User: How does this nanobody sit on its target, a bulb-type lectin domain-containing protein from Flavobacteriaceae?

Target: MECVEINPAGNFDSWESTKLWELQKKPISDSLGQKLLFENGNVRVWEVVLLPNERLPFRKSNADCCWISMTRGLAISRANNGKITLIRLKKGDTTFWQSENDPTIFDLENIGEQLLLFHIMEFKSVGTESARFEGNHF

Starting nanobody: QVQLQESGGGLVQAGGSLRLSCAGSGRTSSFFLMAWFRQAPGKEREFVSSIILDDGSTVYRDSVKGRFTIARDNAANAVYLQMNSLKPEDTAVYYCAAAYKSTTLDYWGQGTQVTVSS

Here is the predicted structure of the unmutated complex.
Amino acid sequence: MECVEINPAGNFDSWESTKLWELQKKPISDSLGQKLLFENGNVRVWEVVLLPNERLPFRKSNADCCWISMTRGLAISRANNGKITLIRLKKGDTTFWQSENDPTIFDLENIGEQLLLFHIMEFKSVGTESARFEGNHF
Amino acid sequence: QVQLQESGGGLVQAGGSLRLSCAGSGRTSSFFLMAWFRQAPGKEREFVSSIILDDGSTVYRDSVKGRFTIARDNAANAVYLQMNSLKPEDTAVYYCAAAYKSTTLDYWGQGTQVTVSS
């Protein structure tokens, strides 16, 4: 996966006004993807399908997640801190996102000529801060 | 050493055309991406267009789609921005920039002034 920051954090003045208005005024989804493919007590698996010029509107990430690109392609992602990233994807590109205290709000737009298909594994929290991981560091 | 040099700016009437060029010296064949940005007086620098150099994939700011075309000429070690149907709001200093590998835009030119009169 190849990424280029084309707009730095904090620079909202350069944003196209329709995207800034959406971020500021429209309800923000908690669903990471468009379609829920699977769910159990530990995980949700989402699908995202974007035809050329289609866009996943702003949504927030409340949990650790793993994005897997099933296709090659080209995307732009805008984040609520003002950063805009150009992303080139290859089939199998895999990215882990660790959740933060303040959830990241982001969009994703297909700016290429090919269909984009992602699977997203969302990891449900176990709901306890006192749980210690028992694993080895290796 | 990598250097980027813009040219082709100038004064043009609204509805007119200009072609900007960015010539690179040094290891320009190893760039992942080259891009055009612009900055009007009193405003922050904004993205205009980019091209990925190995596959020719292009990106445009929405306000310039259909009017501006970015192209590469690998034989000349250059990228071009063809600007058609120019509007007064396109008036800015235009900067060429490049990313080596998939990182930040680390290389910037000096800029070329584009002025569109009404």

Expert: All structures and outcomes here are computed predictions, not experimental measurements. Numbering runs sequentially along each chain, without an antibody scheme.

The binder's CDR2 forms salt bridges from Asp54 and Asp55 to target Arg88. CDR1 and CDR3 meet the target's N-terminal strand around Glu2 and Val4, while the framework covers target Ile6 and the loop from Asn11 to Glu16. This design is the first template, the running best against which a variant is compared.

User: What does p.Leu33Asn + p.Ser57Arg + p.Thr103Asn do?

Expert: Binder Leu33 rests on target Leu86, Ser57 grazes target Leu74, and Thr103 brushes target Cys3 and Val4. The combination is predicted to impair binding severely, leaving no reliable pose. Placing polar or charged groups beside leucines may be costly, but no single mutation can be blamed.

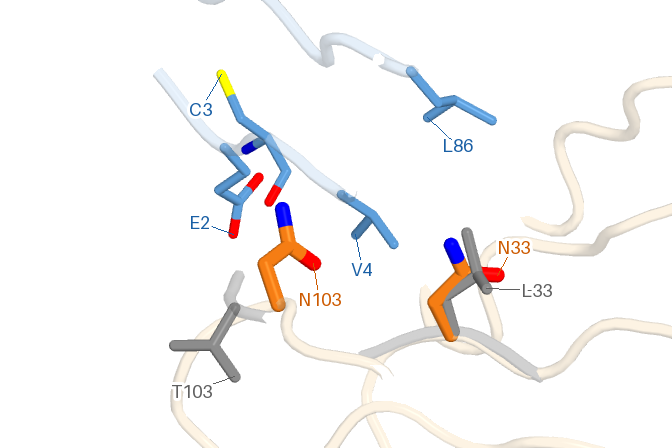
Mutations p.Thr103Asn + p.Leu33Asn on the template's pose, with old side chains gray, new ones orange, and target Glu2, Cys3, Val4 and Leu86 blue. Each close-up shows one of several predicted models, with close polar atoms joined by dashes; the text counts only contacts that most of the models share.

User: And p.Asp55Ala?

Expert: Binder Asp55 pairs with target Arg88. Alanine is predicted to impair binding greatly. The nanobody cannot be placed with confidence, probably because a methyl group cannot replace the carboxylate's attraction to arginine.

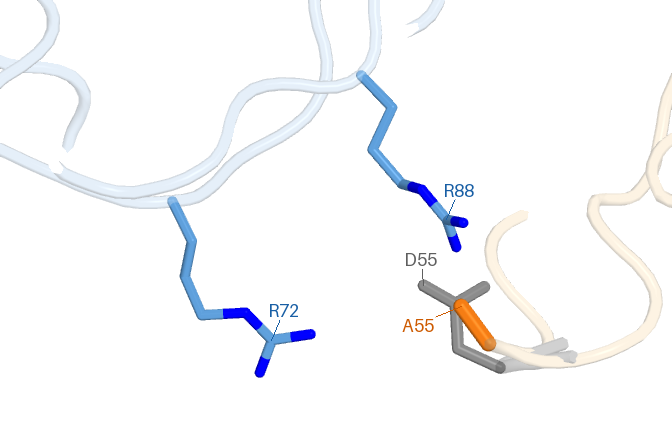
Mutation p.Asp55Ala on the template's pose, with target Arg72 and Arg88.

User: What about p.Asp54Glu?

Expert: Binder Asp54 makes the neighbouring salt bridge to target Arg88. Lengthening it is predicted to impair binding sharply, and no dependable pose emerges. Since glutamate keeps the charge, the carboxylate's exact placement seems to matter.

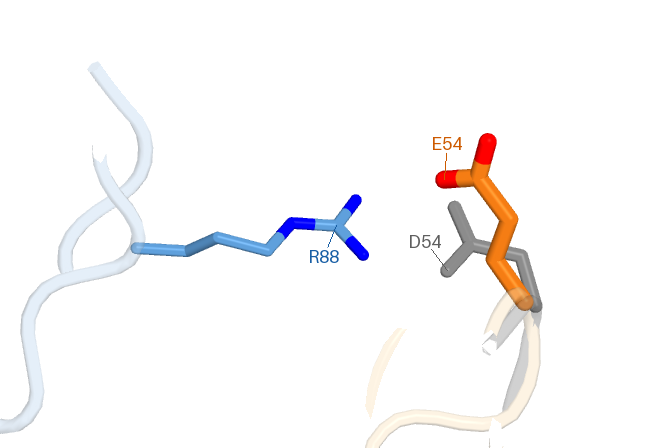
Mutation p.Asp54Glu on the template's pose, beside target Arg88.

User: How does p.Ser29Gly fare?

Expert: Ser29, in the binder's CDR1, has no consistent contact with the target. Glycine is predicted to impair binding strongly, with the pose left uncertain. Contacts do not explain this, although glycine might make the loop too flexible.

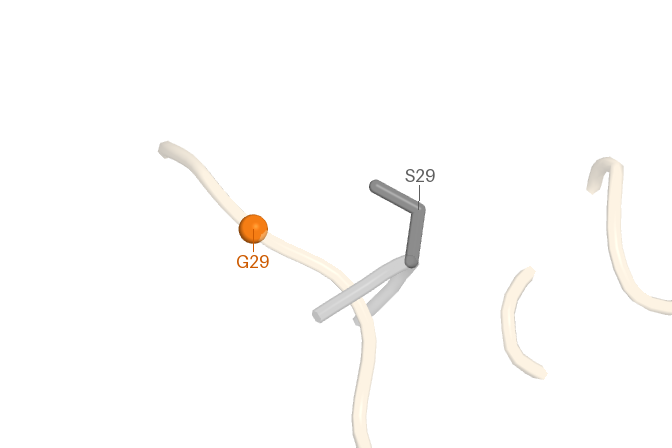
Mutation p.Ser29Gly on the template's pose, with no target residue near enough to draw.

User: What happens with p.Asp54Gln?

Expert: This replaces the binder aspartate facing target Arg88 with a longer, neutral amide. It is predicted to impair binding severely, and no trustworthy pose results. Glutamine can form hydrogen bonds, but these presumably cannot substitute for a well-placed ion pair.

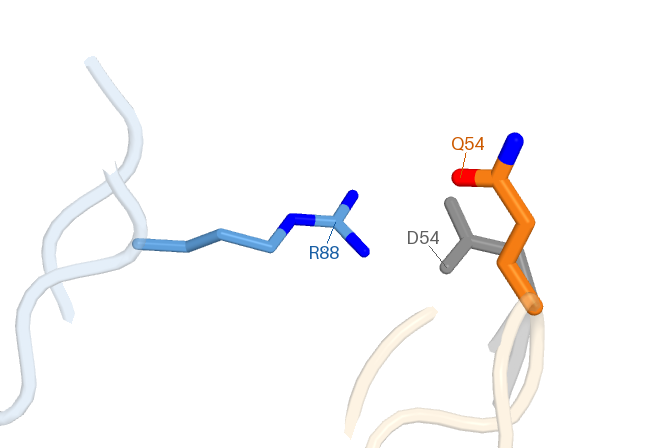
Mutation p.Asp54Gln on the template's pose, near target Arg88.

User: And p.Val59Ile?

Expert: Val59, in the binder's CDR2, lies against target Leu86 and Ile111. Adding one carbon is predicted to impair binding greatly. The new contacts are uncertain, but this hydrophobic patch may leave little room for a larger side chain.

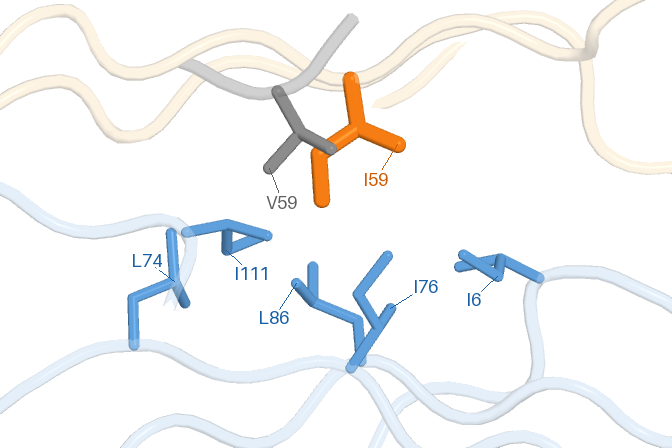
Mutation p.Val59Ile among target Ile6, Leu74, Ile76, Leu86 and Ile111.

User: What about p.Val59Ile + p.Thr103Ser + p.Leu105Tyr?

Expert: Alongside that same valine, this changes binder Thr103, which skims target Cys3 and Val4, and binder Leu105, which leans on Val4. The variant is predicted to impair binding heavily and has no settled pose. Ile59 could account for that alone, so little can be inferred about the CDR3 mutations.

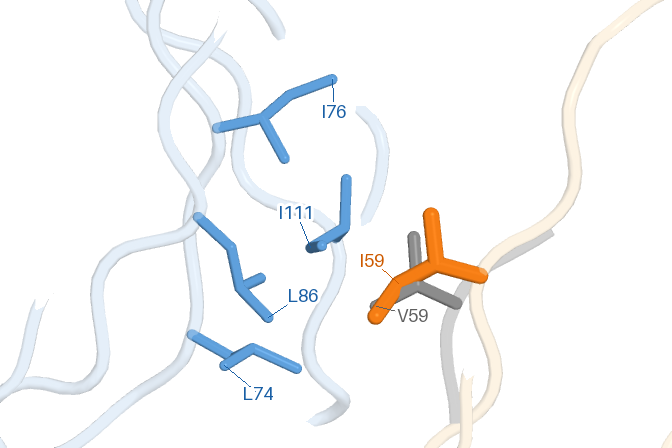
Mutation p.Val59Ile with target Leu74, Ile76, Leu86 and Ile111.

User: What does p.Ser102Asn do?

Expert: Ser102, in the binder's CDR3, sits against target Glu2. Asparagine is predicted to improve binding, and this variant becomes the template.

Asn102 makes a backbone-to-backbone hydrogen bond with target Cys3, and its side chain also bonds to that backbone. Nearby, binder Lys101 gains packing and a salt bridge with target Glu2, while binder Thr103 pairs its backbone with that of target Glu5. The amide probably helps align CDR3 along the target strand, much as neighbouring strands pair in a sheet.

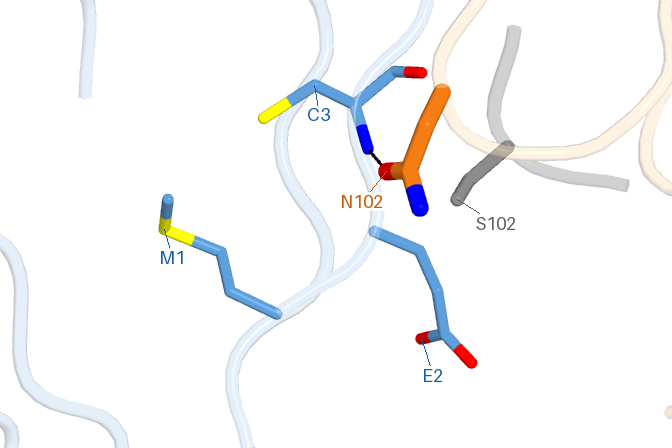
Mutation p.Ser102Asn beside target Met1, Glu2 and Cys3.

User: How about p.Leu53Met + p.Lys101Arg + p.Asn102Ser?

Expert: Binder Leu53 has no stable target contact, Lys101 pairs with target Glu2 while lying near the like-charged Arg88, and Asn102 bonds to target Cys3. Together the mutations are predicted to impair binding severely, giving no reliable pose. Losing the asparagine plausibly contributes, though the other mutations may too.

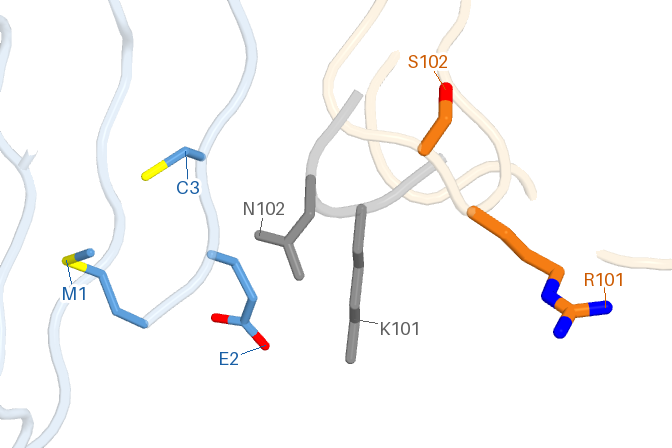
Mutations p.Asn102Ser + p.Lys101Arg on the template's pose, with target Met1, Glu2 and Cys3.

User: And p.Ser57Thr?

Expert: Ser57, in the binder's CDR2, only grazes target Leu74. Threonine is predicted to impair binding by a wide margin. Both Thr57 and binder Ile52 now contact Leu74, but the backbone bond between binder Thr103 and target Glu5 disappears. The added methyl may shift the nanobody, gaining local packing at the expense of strand pairing.

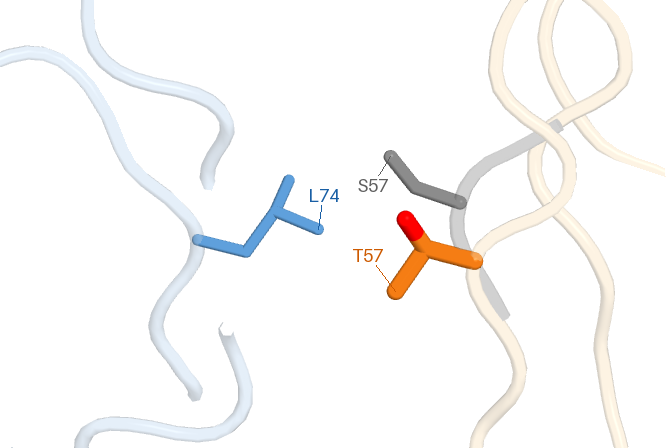
Mutation p.Ser57Thr next to target Leu74.

User: What does p.Thr103Ser do alone?

Expert: Binder Thr103 hydrogen-bonds to target Glu5, backbone to backbone. Serine is predicted to leave binding about the same, so the template stays. The bond persists, suggesting that it does not need threonine's methyl group.

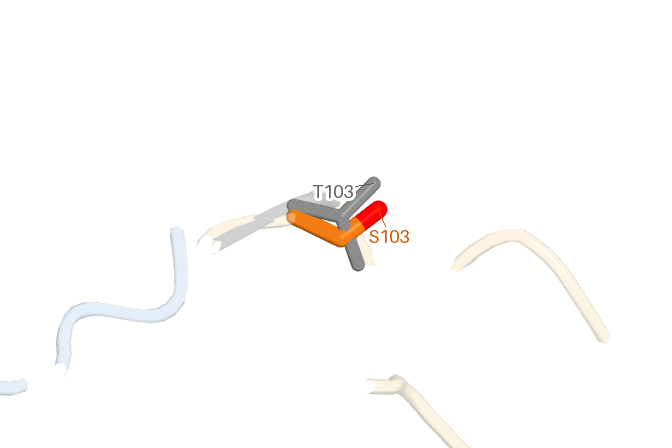
Mutation p.Thr103Ser, with no target residue close enough to draw.

User: What about p.Ala99Met?

Expert: Ala99, in the binder's CDR3, touches target Val4. Methionine is predicted to impair binding drastically. No dependable pose remains, perhaps because the long side chain crowds the target strand.

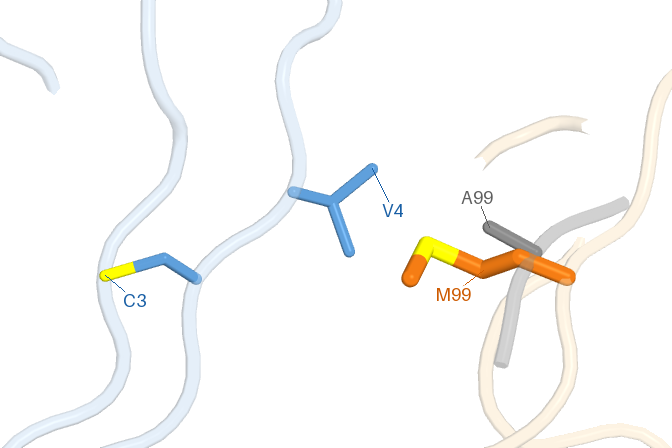
Mutation p.Ala99Met on the template's pose, with target Cys3 and Val4.

User: How does p.Asp55Glu compare?

Expert: Binder Asp55 forms a salt bridge with target Arg88. Glutamate is predicted to impair binding, though the drop is smaller than alanine's from the earlier template. Glu55 keeps the bridge and lies against Arg88, and binder Ile52 gains contact with target Leu74. Charge seems to be the main requirement here, with the shorter acid fitting better.

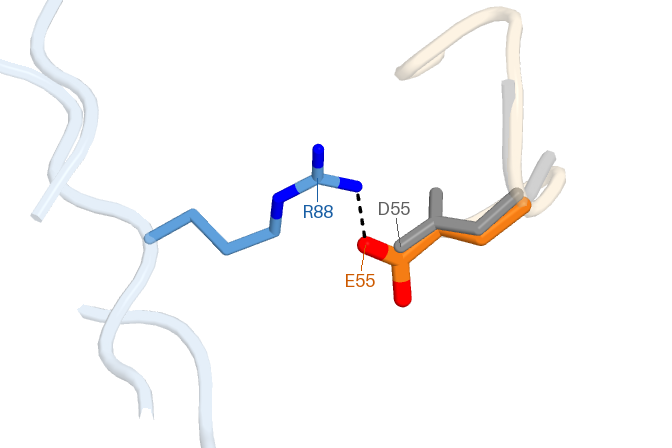
Mutation p.Asp55Glu beside target Arg88.

User: And p.Asp54Ile?

Expert: Binder Asp54, the other partner of target Arg88, becomes a branched hydrocarbon. This is predicted to impair binding greatly, leaving the pose unresolved. The likely cost is that isoleucine offers arginine neither charge nor side-chain hydrogen bonds.

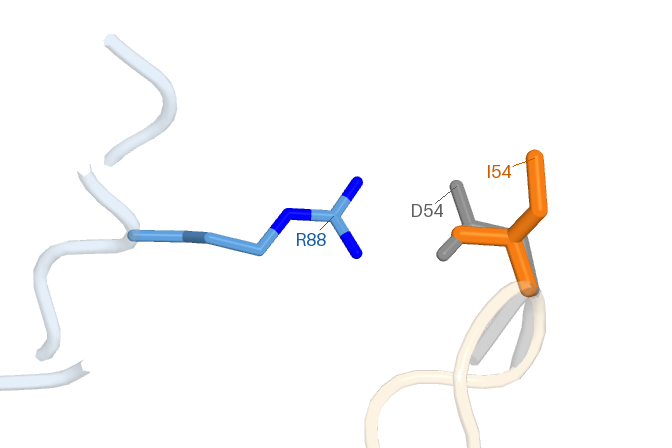
Mutation p.Asp54Ile on the template's pose, with target Arg88.

User: What about p.Asp54Met?

Expert: The same bridge to target Arg88 is traded for a flexible, nonpolar side chain. Methionine is also predicted to impair binding severely, without a convincing pose. Taken with glutamate, glutamine and isoleucine, it suggests that this position needs both negative charge and short reach.

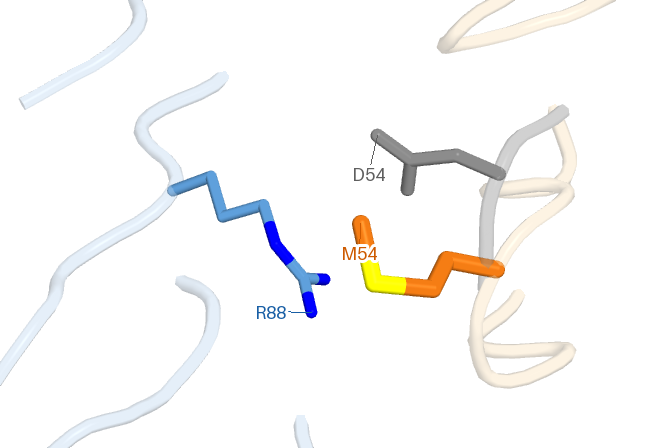
Mutation p.Asp54Met near target Arg88.

User: What happens with p.Ile52Phe?

Expert: Ile52, in the binder's CDR2, rests against target Arg88. Phenylalanine is predicted to improve binding, and it joins Asn102 in the template.

The ring reaches target Leu74 and Leu86 as well as Arg88, and binder Val59 also meets Leu74. Broader hydrophobic coverage probably outweighs the costs. Binder Leu33 leaves target Leu86, binder Ala99 leaves target Val4, and Asn102 loses its backbone-to-backbone bond with target Cys3. Binder Asp62 also approaches the like-charged target Glu109.

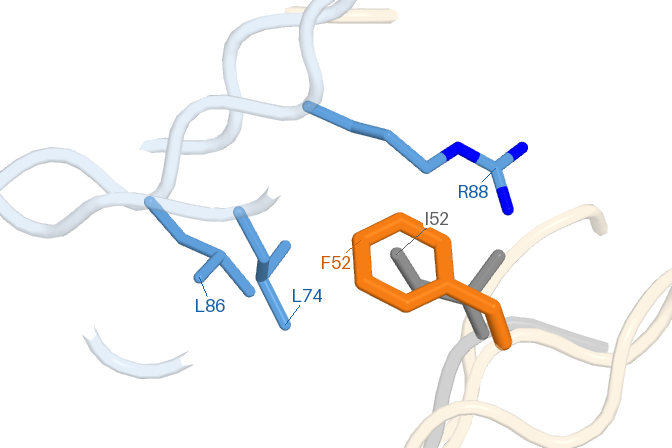
Mutation p.Ile52Phe with target Leu74, Leu86 and Arg88.

User: And p.Lys101Val + p.Thr103Ser + p.Leu105Val?

Expert: In the current template, binder Lys101 no longer holds a steady contact, Thr103 only brushes target Cys3 and Val4, and Leu105 lies on Val4. The combination is predicted to improve binding and becomes the template.

Val101 rests on target Glu2, Ser103 pairs its backbone with target Glu5, and Val105 meets target Ile6. Binder Asn102 bonds to target Cys3 through both backbone and side chain again, and binder Leu33 reaches target Val4. Meanwhile, binder Phe52 and Val59 lose contact with target Arg88 and Leu74, respectively. Valine favors extended backbones, which may help CDR3 follow the target strand, but the credit cannot be assigned to one mutation.

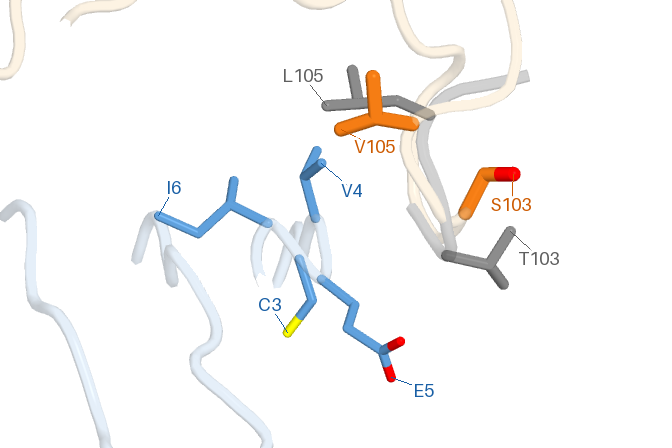
Mutations p.Thr103Ser + p.Leu105Val along target Cys3, Val4, Glu5 and Ile6.

User: Which design comes out best overall?

Expert: The design carrying p.Ile52Phe + p.Lys101Val + p.Ser102Asn + p.Thr103Ser + p.Leu105Val does. This set is predicted to improve binding greatly over the start, with a confidently modelled interface.

Final nanobody: QVQLQESGGGLVQAGGSLRLSCAGSGRTSSFFLMAWFRQAPGKEREFVSSIFLDDGSTVYRDSVKGRFTIARDNAANAVYLQMNSLKPEDTAVYYCAAAYVNSTVDYWGQGTQVTVSS

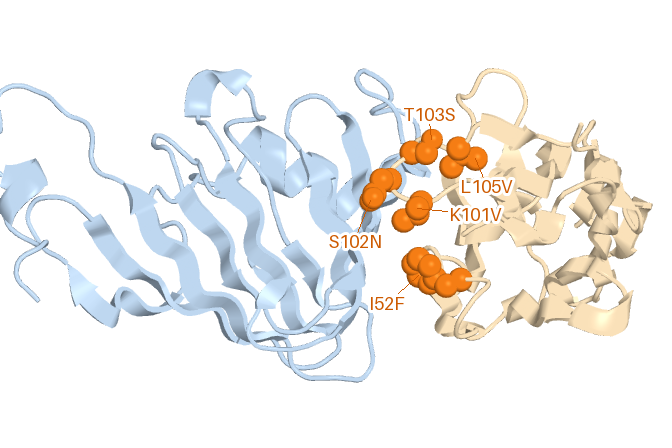
The whole final complex, with the target pale blue, the binder pale orange and side chains that differ from the start as orange spheres.

User: What does this target want from a binder?

Expert: The predictions favor a CDR3 that pairs with the target's N-terminal strand. Asparagine at binder position 102 bonds to target Cys3, and either serine or threonine at 103 can supply the backbone bond to target Glu5. Valines at 101 and 105 suit this arrangement, though they appear only in combination.

In CDR2, they favor aspartates at 54 and 55 for target Arg88, an aromatic ring at 52 against target Leu74, and valine at 59 against target Leu86 and Ile111.

Other modelled contacts persist but are untested by mutation. Binder Phe32 touches target Glu2, Val4 and Arg88, binder Phe37 and Phe47 cover target Ile6, and framework residues 44 to 46, 61 and 62 hold the target's Asn11 to Glu16 loop.

The predictions argue against neutralizing or lengthening either CDR2 aspartate, adding bulk at binder positions 57, 59 or 99, and placing glycine at 29. Even one extra carbon can sharply weaken predicted binding, so a new contact has to be weighed against what shifts elsewhere.